# Reading a Minibinder Interface on a Burkholderia ATPase, One Substitution at a Time

The target is an ATPase from Burkholderia, and the sequence shown may be only one domain of it. No assay was run: the structures are computed, and every effect on binding is a model's prediction.

Target sequence: MTDRSRNRNALYESTASLSFILYKGGTLHRVFDRIPHPRLAGHLVTERIEGFAPSSIMPRSNNALIPTMDSTTQSGDTDLRDEYAALRERAVMLEEQVPPLLQRISDVLPRISGESELADEHRERLVGARNAAMVSIENYQQAIPFLQTADSIIEQLDKTPERDEDIEWRESLLQRLDELIDVAVVMIDDAQGYFEQAAACDLSSVPKSILED

The binder is a minibinder of 75 residues. It was altered in rounds, each starting from the best design so far, called the parent.

Starting binder sequence: MRRKHREEFRSFKDYFKEKFREKSGDDDAEEKFRKFWKKAADLAQKAINKSPFPFSFSAFFAEMEPLFDLVLKNV

Computed backbone of the complex, before any changes:
Amino acid sequence: MTDRSRNRNALYESTASLSFILYKGGTLHRVFDRIPHPRLAGHLVTERIEGFAPSSIMPRSNNALIPTMDSTTQSGDTDLRDEYAALRERAVMLEEQVPPLLQRISDVLPRISGESELADEHRERLVGARNAAMVSIENYQQAIPFLQTADSIIEQLDKTPERDEDIEWRESLLQRLDELIDVAVVMIDDAQGYFEQAAACDLSSVPKSILED
Amino acid sequence: MRRKHREEFRSFKDYFKEKFREKSGDDDAEEKFRKFWKKAADLAQKAINKSPFPFSFSAFFAEMEPLFDLVLKNV
């Protein structure tokens, strides 16, 4: 699983800093404390973010977040972790599969030659497949910030002992994890659908009579 | 069940995708929707991670109407 680990790390690194920076309001408590007016917050927050998110994020207002009885089915820590792990694996598999498919379509499409009705039909089909692959990539990339935030929450859960004094804080983290997963699933499901649409394009069905070498 | 949020988010995405199709021309509708959705997704992630209150998809979606209008006019 070396490729999966490498893809996970690359995915994590390339978007972790960007997501955290775009969450510049993310050191929101710092931004609120230092920049009371929104017109300055974007630049200063981006410059001040250092990656100490857990200690920066634990303000005193955290206990009001958890209506622990909101769920009709109470999910345990293990269930959410399993859902996240499965979702992350789906995202990694899409990152491994969609770009090569896009490349294969992009390699064949310019080789379709001529102005015949047959050539036009195959060009239109491959353009559609290329567009679907591109939209698939856009969708799973939208999920990356959600997955990276979920990673941070899981890390915080691992650092927070299961003690009575931490119950409300842990439930707040689980609530946020659940919400992040629910949104990211929609994006990954859409990315999967577009991938399947692009993959349905049979590149080998393009007649040799209209293909340039 | 927590999957209620997934259904709400799916419905929200489909609803605005169709609104752009109704209000915009052919090719522009897809581009405008993708621009809108990228901004909406960013705001949702921020709201979930930073809000002291449990995330309300219905309240969030109600506030997206002005963003829809802005993207529709400024593309």
């Amino acid at each position: 699983m070396t490729d999966r680990s490498r893809n996970r790390n690359a995915l994590y690194e390339s978007t972790a800093s960007l997501s955290f920076i775009l969450y510049k309001g993310g050191t929101l408590h710092r931004v609120f404390d230092r920049i009371p007016h929104p017109r300055l917050a974007g630049h200063l927050v981006t410059e001040r973010i250092e990656g100490f998110a857990p200690s920066s994020i634990m303000p005193r207002s955290n206990n009001a977040l958890i209506p622990t009885m909101d769920s009709t089915t109470q999910s345990g820590d293990t269930d959410l972790r399993d859902e996240y792990a499965a979702l992350r694996e789906r995202a990694v598999m899409l990152e491994e599969q969609v770009p090569p498919l896009l490349q294969r379509i992009s390699d064949v499409l310019p080789r379709i030659s001529g102005e015949s009705e047959l050539a036009d039909e195959h060009r239109e089909r491959l353009v559609g497949a290329r567009n679907a692959a591109m939209v698939s990539i856009e969708n799973y990339q939208q999920a990356i910030p959600f997955l990276q935030t979920a990673d941070s929450i899981i890390e915080q859960l691992d650092k927070t002992p299961e003690r009575d004094e931490d119950i409300e804080w842990r439930e707040s983290l689980l609530q946020r994890l659940d919400e992040l997963i629910d949104v990211a699933v929609v994006m990954i499901d859409d990315a999967q659908g577009y991938f399947e649409q692009a993959a349905a394009c049979d590149l080998s069905s393009v007649p040799k009579s209209i293909l340039e070498d | 069940m927590r999957r209620k949020h997934r259904e709400e988010f799916r419905s929200f995405k489909d609803y605005f995708k169709e609104k752009f199709r109704e209000k915009s021309g052919d090719d522009d509708a897809e581009e405008k929707f993708r621009k809108f959705w990228k901004k909406a997704a960013d705001l949702a992630q921020k709201a979930i991670n930073k809000s002291p209150f449990p995330f309300s998809f219905s309240a969030f979606f109600a506030e997206m109407e002005p963003l829809f209008d802005l993207v529709l006019k400024n593309v």

## The site and the starting contacts

The site lies almost entirely on helices of the target. One stretch, from Gln175 to Tyr194, mixes acidic residues (Asp178, Glu179, Asp182, Asp190) with greasy ones (Leu180, Val183, Val186, Met187). Nearby, Val135, Glu138, Asn139, Phe146 and Thr149 form a second surface, and Glu83 adds another negative charge.

The starting binder answered this pattern with two helices. On helix 1, Arg2, Arg6, Arg10 and Lys13 paired with target acids, while Phe9 lay against Val183, Val186 and Met187. On helix 2, Arg34 paired with Glu138, and Gln45, Ile48 and Asn49 covered the region around Phe146, Thr149 and Leu180. A loop then led through Phe55 to Phe57, which rested on Val183.

## The loop at Phe55

The first round made one substitution, Phe55→Asn. As long as it was included, the binder was predicted to underperform the parent, which was kept. Phe55 had hydrogen-bonded to the target's Glu179 through its backbone; with Asn55, the model no longer placed this residue confidently. Any residue has a backbone to offer, so the loss suggests that the side chain mattered too, perhaps because Asn is smaller and polar.

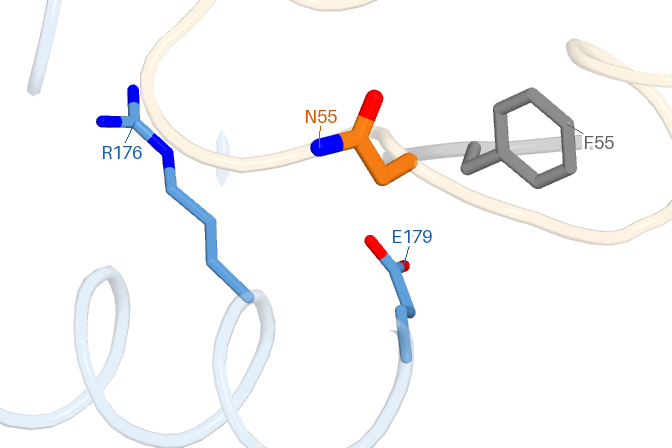
Close-up of Phe55→Asn, with the old side chain in gray, the new one in orange, and the target's Arg176 and Glu179 in blue. These views use one predicted model apiece and draw its polar contacts as dashes; the text goes by what most predictions agree on, which may be fewer bonds.

The second round combined Arg2→Gln, Ile48→Leu and Phe55→Ile. Under this trio, the predicted affinity moved downward, and the parent stayed. Arg2 had paired with the target's Glu83 and Asp178, Ile48 had packed against Glu179 and Leu180, and Phe55 had made its backbone bond; none of the replacements was placed with confidence. Gln carries no charge to offer those acids, which may have contributed, but the round cannot divide the blame among the three.

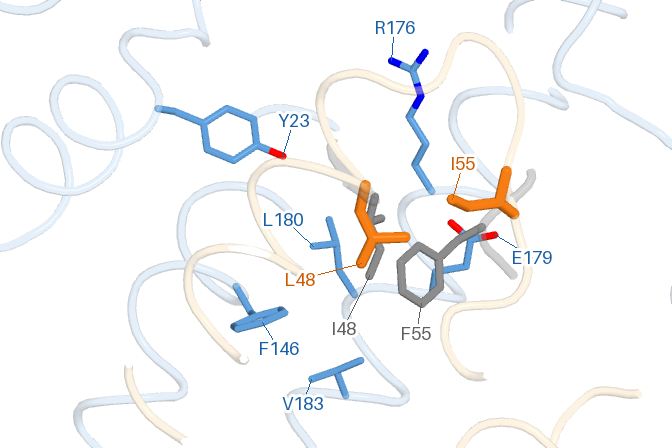
Close-up of Ile48→Leu and Phe55→Ile, with the target's Tyr23, Phe146, Arg176, Glu179, Leu180 and Val183.

The third round tried Phe55→Ala alone. The comment to attach to it is that it seemed to hurt predicted binding, so the parent was again retained. As with Asn55, the model gave no reliable placement for Ala55 beside the target's Glu179. Alanine is nonpolar but small, so the likelier problem is lost aromatic bulk rather than added polarity.

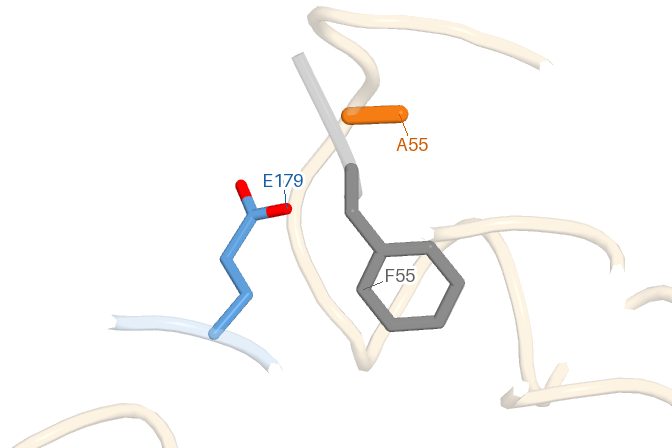
Close-up of Phe55→Ala, with the target's Glu179.

## Charged positions on the two helices

The next substitution was Lys13→Leu, on helix 1. Predicted binding after it was far worse than that of the parent, which did not change. Lys13 had formed a salt bridge with the target's Asp190 and a hydrogen bond to Asn139. Leucine can do neither, and the model could not settle it at the site. Leaving an acid without its positive partner is a plausible cause.

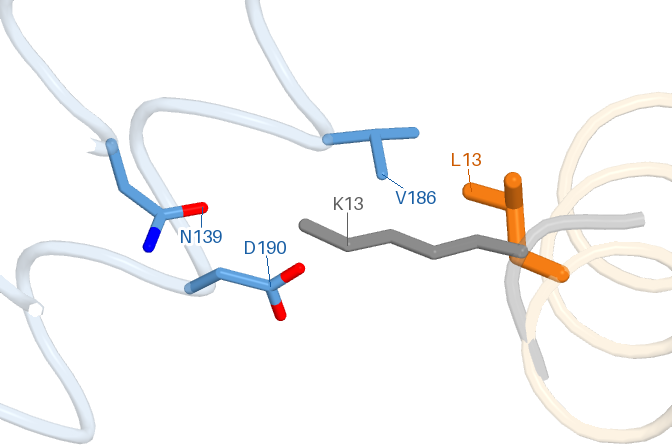
Close-up of Lys13→Leu, with the target's Asn139, Val186 and Asp190.

Arg34→Gly came next, on helix 2. It appeared strongly detrimental to predicted binding, and the parent stood. Arg34 had held a salt bridge with the target's Glu138, whereas Gly34 had no confident position. Glycine has no side chain with which to make any contact, and it also tends to loosen helices; either could account for the drop.

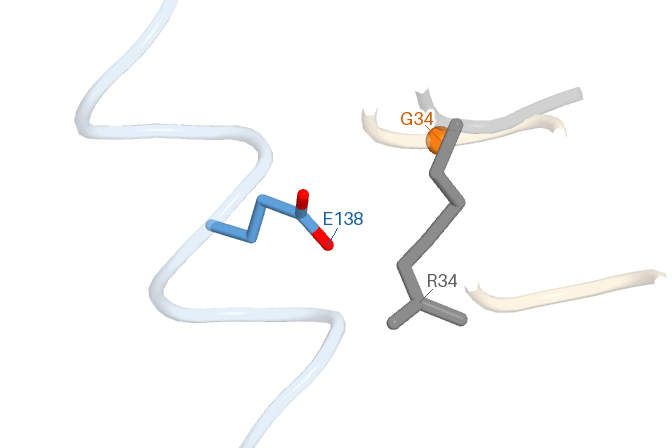
Close-up of Arg34→Gly, with the target's Glu138.

The following round returned to helix 1 with Lys13→His. Relative to the parent, it greatly weakened the predicted association, and it was not carried forward. The contacts with the target's Asn139 and Asp190 were no longer confidently modelled. Histidine is polar, but it is mostly uncharged near neutral pH, so polarity alone was probably a poor substitute for lysine's dependable positive charge.

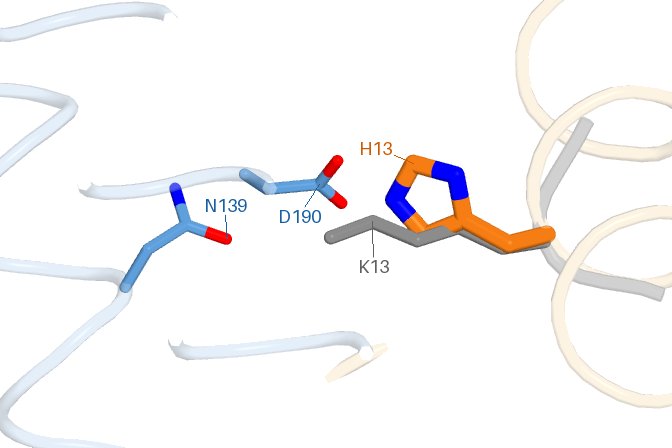
Close-up of Lys13→His, with the target's Asn139 and Asp190.

## Combined changes across both helices and the loop

One round joined Lys13→Arg, Gln45→Phe and Phe55→Tyr. As long as all three were included, the binder was predicted to track the parent closely, and the parent was kept. Arg13 preserved the salt bridge with the target's Asp190 but not the bond to Asn139. Phe45 gave up Gln45's hydrogen bond to Thr149 and packed more widely, over Pro145, Phe146, Thr149 and Leu180. Tyr55 kept the backbone bond to Glu179 and packed on it as well. The binder also sat in a different pose, so gains and losses may simply have balanced.

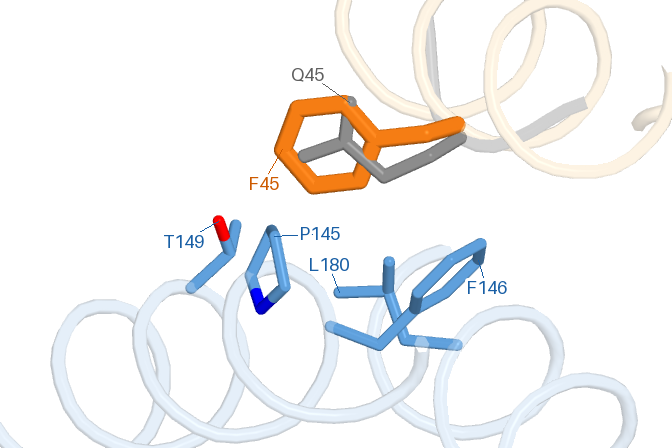
Close-up of Gln45→Phe, with the target's Pro145, Phe146, Thr149 and Leu180.

Another trio was Lys13→Leu, Asn49→His and Phe53→His. Under it, the predicted affinity moved far downward, and the parent remained. Asn49 had packed on the target's Thr149, and Phe53 had made no steady contact; none of the three new residues was confidently placed. Lys13→Leu had already brought a similarly large drop by itself, so it may explain much of this one, and the two histidines cannot be judged separately.

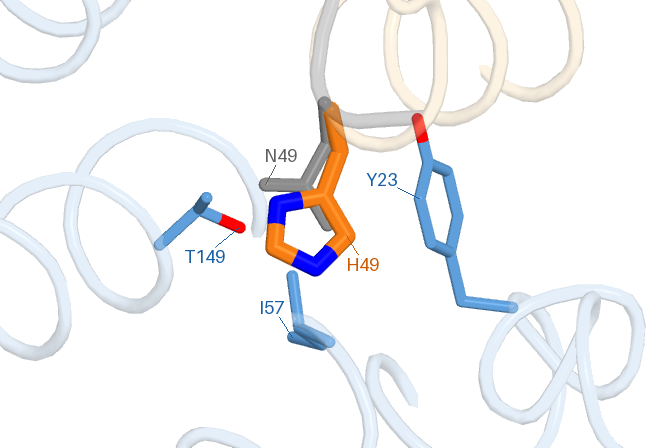
Close-up of Asn49→His, with the target's Tyr23, Ile57 and Thr149.

Then came His5→Ala, Phe9→Tyr and Arg34→Glu together. As a set they seemed not to matter for predicted binding, and the parent was unchanged. Ala5 packed on the target's Glu179 and Asp182, where His5 had touched only Asp182. Tyr9 kept Val183 and Val186 but lost Met187. Glu34, now negative like its former partner Glu138, instead packed on Val135 and hydrogen-bonded to Asn139. All this happened in a different pose, so the even result does not show that each change is harmless by itself.

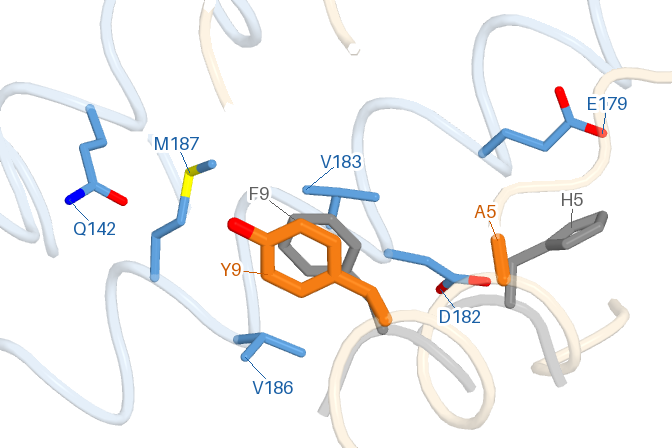
Close-up of Phe9→Tyr and His5→Ala, with the target's Gln142, Glu179, Asp182, Val183, Val186 and Met187.

## The end of helix 2 and the loop after it

The next round made Lys46→Tyr. Predicted binding was on par with that of the parent, which was kept. Lys46 had no steady contact, while Tyr46 packed on the target's Leu44. The pose shifted, and other contacts appeared: Arg10 bonded to the backbone of Val186, Arg34 packed on Val135, and the backbone of Ser51 bonded to Arg176. The contact list grew without a predicted benefit, and the contacts do not explain why.

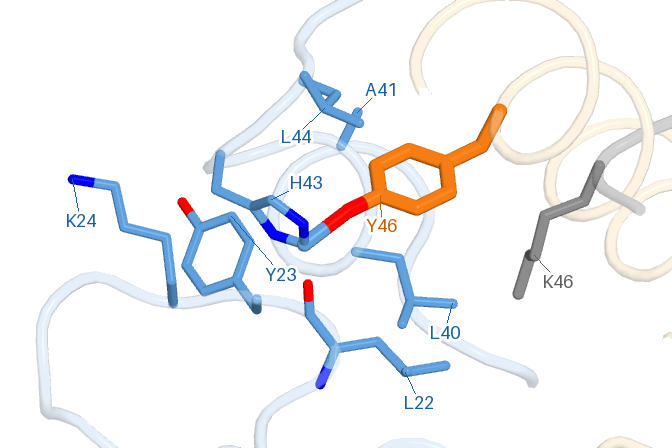
Close-up of Lys46→Tyr, with the target's Leu22, Tyr23, Lys24, Leu40, Ala41, His43 and Leu44.

Ile48→Met followed, two positions along. It appeared strongly beneficial to predicted binding, and it became the new parent. Ile48 had packed on the target's Glu179 and Leu180. Met48 kept both, added Phe146 and Arg176, and hydrogen-bonded to Arg176 through its backbone. The pose shifted, and the backbones of Ser51 and Phe53 also bonded to Arg176. Methionine is long, flexible and unbranched, which probably let it reach more of this mixed surface than isoleucine could.

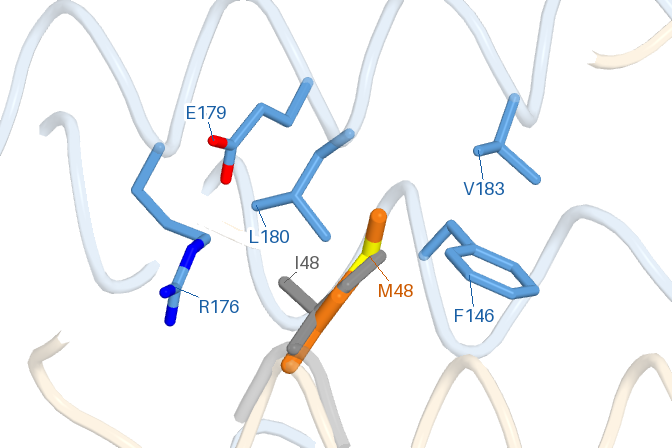
Close-up of Ile48→Met, with the target's Phe146, Arg176, Glu179, Leu180 and Val183.

On that parent, the next round made Phe53→Gly. Relative to it, the substitution strengthened the predicted association, and it was carried forward. Gly53 kept the backbone hydrogen bond to the target's Arg176, and after a shift in pose Met48 also packed on Val183. The bond did not depend on the phenylalanine side chain, so that bulk was apparently dispensable here.

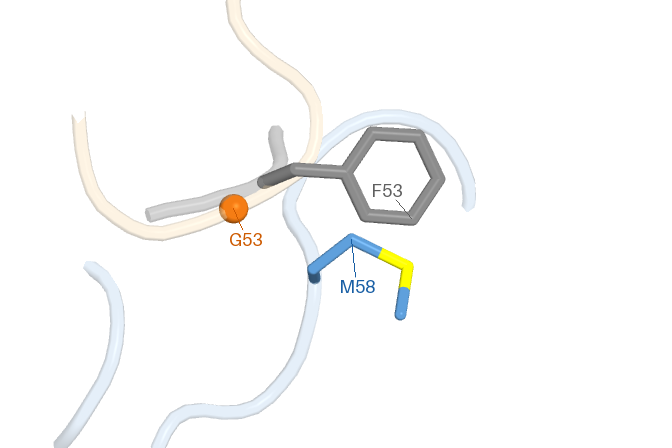
Close-up of Phe53→Gly, with the target's Met58.

## Helix 1 and Arg34 revisited

Arg34→Lys was tried next. As long as it was included, the binder was predicted to underperform the parent, which stayed in place. Lys34 preserved both the positive charge and the salt bridge with the target's Glu138, although the pose shifted. The listed contacts therefore do not account for the decline.

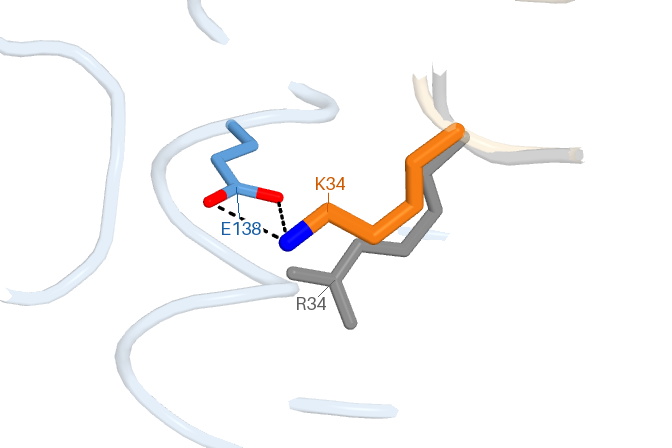
Close-up of Arg34→Lys, with the target's Glu138.

Phe9→Tyr now came back, this time alone. Under it, the predicted affinity moved far downward, and the parent was retained. Tyr9 still packed on the target's Val183 and Val186 but lost Met187, in a different pose. A polar hydroxyl may suit this greasy patch poorly. Yet the same contact was lost in the earlier trio, which held even, so the penalty seems to depend on the surrounding design.

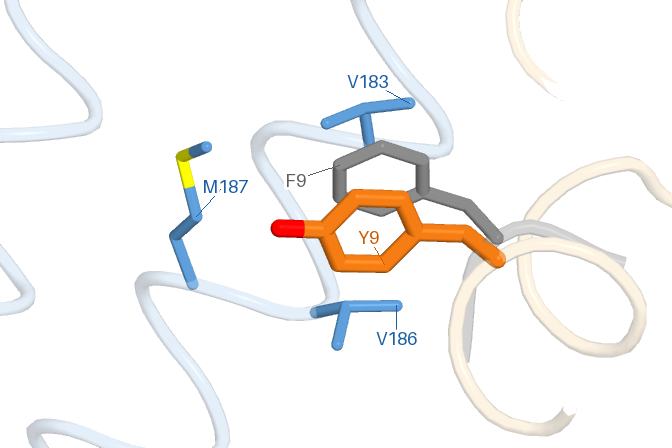
Close-up of Phe9→Tyr, with the target's Val183, Val186 and Met187.

His5→Gln was the next substitution. It seemed to hurt predicted binding badly, and the parent did not change. His5 had packed on the target's Asp182 and bonded to it through its backbone; Gln5 made only fleeting contact with Glu179 and Asp182. Arg2 gained a salt bridge with Asp178, but Phe9 lost Met187. The weakened packing at position 5 is a reasonable suspect, since Ala5 had kept its packing in the trio that held even.

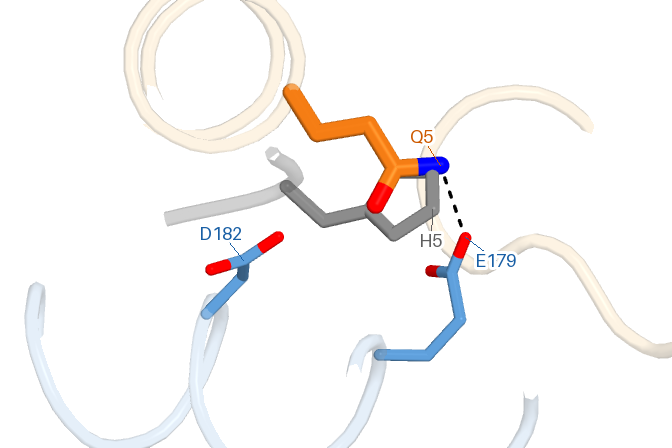
Close-up of His5→Gln, with the target's Glu179 and Asp182.

## Position 45 and the neighboring loop

The next round combined Gln45→His, Ser51→Ala and Pro52→Thr. Predicted binding was better than that of the parent, and the trio was carried forward. His45 kept Gln45's packing on the target's Pro145 and Phe146 and its hydrogen bond to Thr149, and added a bond to the backbone of Pro145. Ala51 formed a backbone bond to Arg176, where Ser51 had made only marginal contact. Position 52 had no steady contact before or after. Histidine, both aromatic and polar, plausibly suits this mixed spot, but the gain belongs to the set.

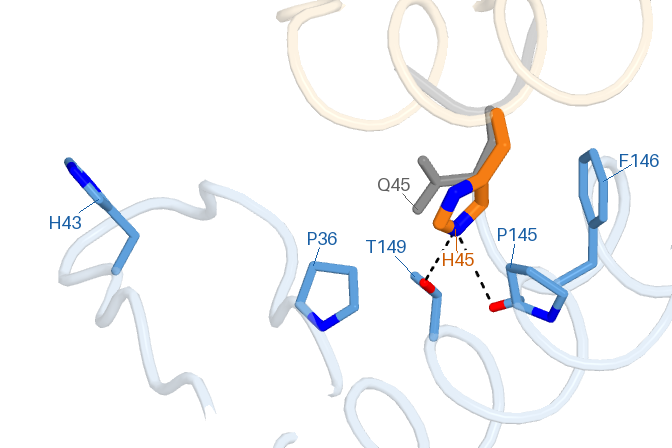
Close-up of Gln45→His, with the target's Pro36, His43, Pro145, Phe146 and Thr149.

## The best design

That last design was the best overall, predicted to bind far better than the starting binder. It carried five substitutions: Gln45→His, Ile48→Met, Ser51→Ala, Pro52→Thr and Phe53→Gly.

Final binder sequence: MRRKHREEFRSFKDYFKEKFREKSGDDDAEEKFRKFWKKAADLAHKAMNKATGPFSFSAFFAEMEPLFDLVLKNV

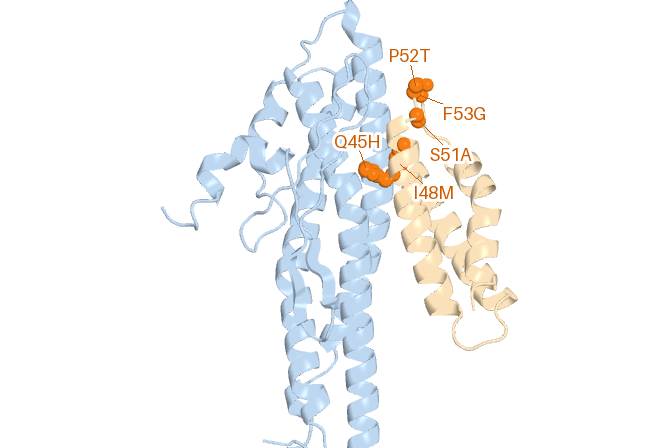
The whole final complex, with the target in pale blue, the binder in pale orange, and the side chains that differ from the start shown as orange spheres.

## What this target wants from a binder

The predictions favor positive charge facing the target's acids. At position 13, opposite Asp190, lysine served best; arginine was tolerated within a trio, while leucine and histidine were costly. At position 34, near Glu138, arginine was favored: glycine cost a great deal, and even lysine lost ground. Glutamate held even there only alongside other changes and in another pose.

For the greasy surface, the predictions favor phenylalanine at position 9, against Val183, Val186 and Met187, with tyrosine a risk that depends on context. At position 48, long, flexible methionine was the clearest single gain, spanning Phe146, Arg176, Glu179 and Leu180. Position 45 seems to welcome a side chain that can both pack on Phe146 and hydrogen-bond, though histidine was tested only in company.

In the loop, position 55 favored an aromatic residue: Asn and Ala each did worse alone, Ile did worse within a trio, and Tyr held even within another. Position 53 needed only its backbone, and glycine was enough. At position 5, histidine was favored over glutamine, while alanine remains unresolved because it was never tried alone.

The main things to avoid are removing charge opposite Asp190 or Glu138, shrinking residue 55, and assuming that a longer contact list means tighter binding. Tyr46 added contacts with no predicted gain, and Lys34 kept its salt bridge yet was still predicted to do worse.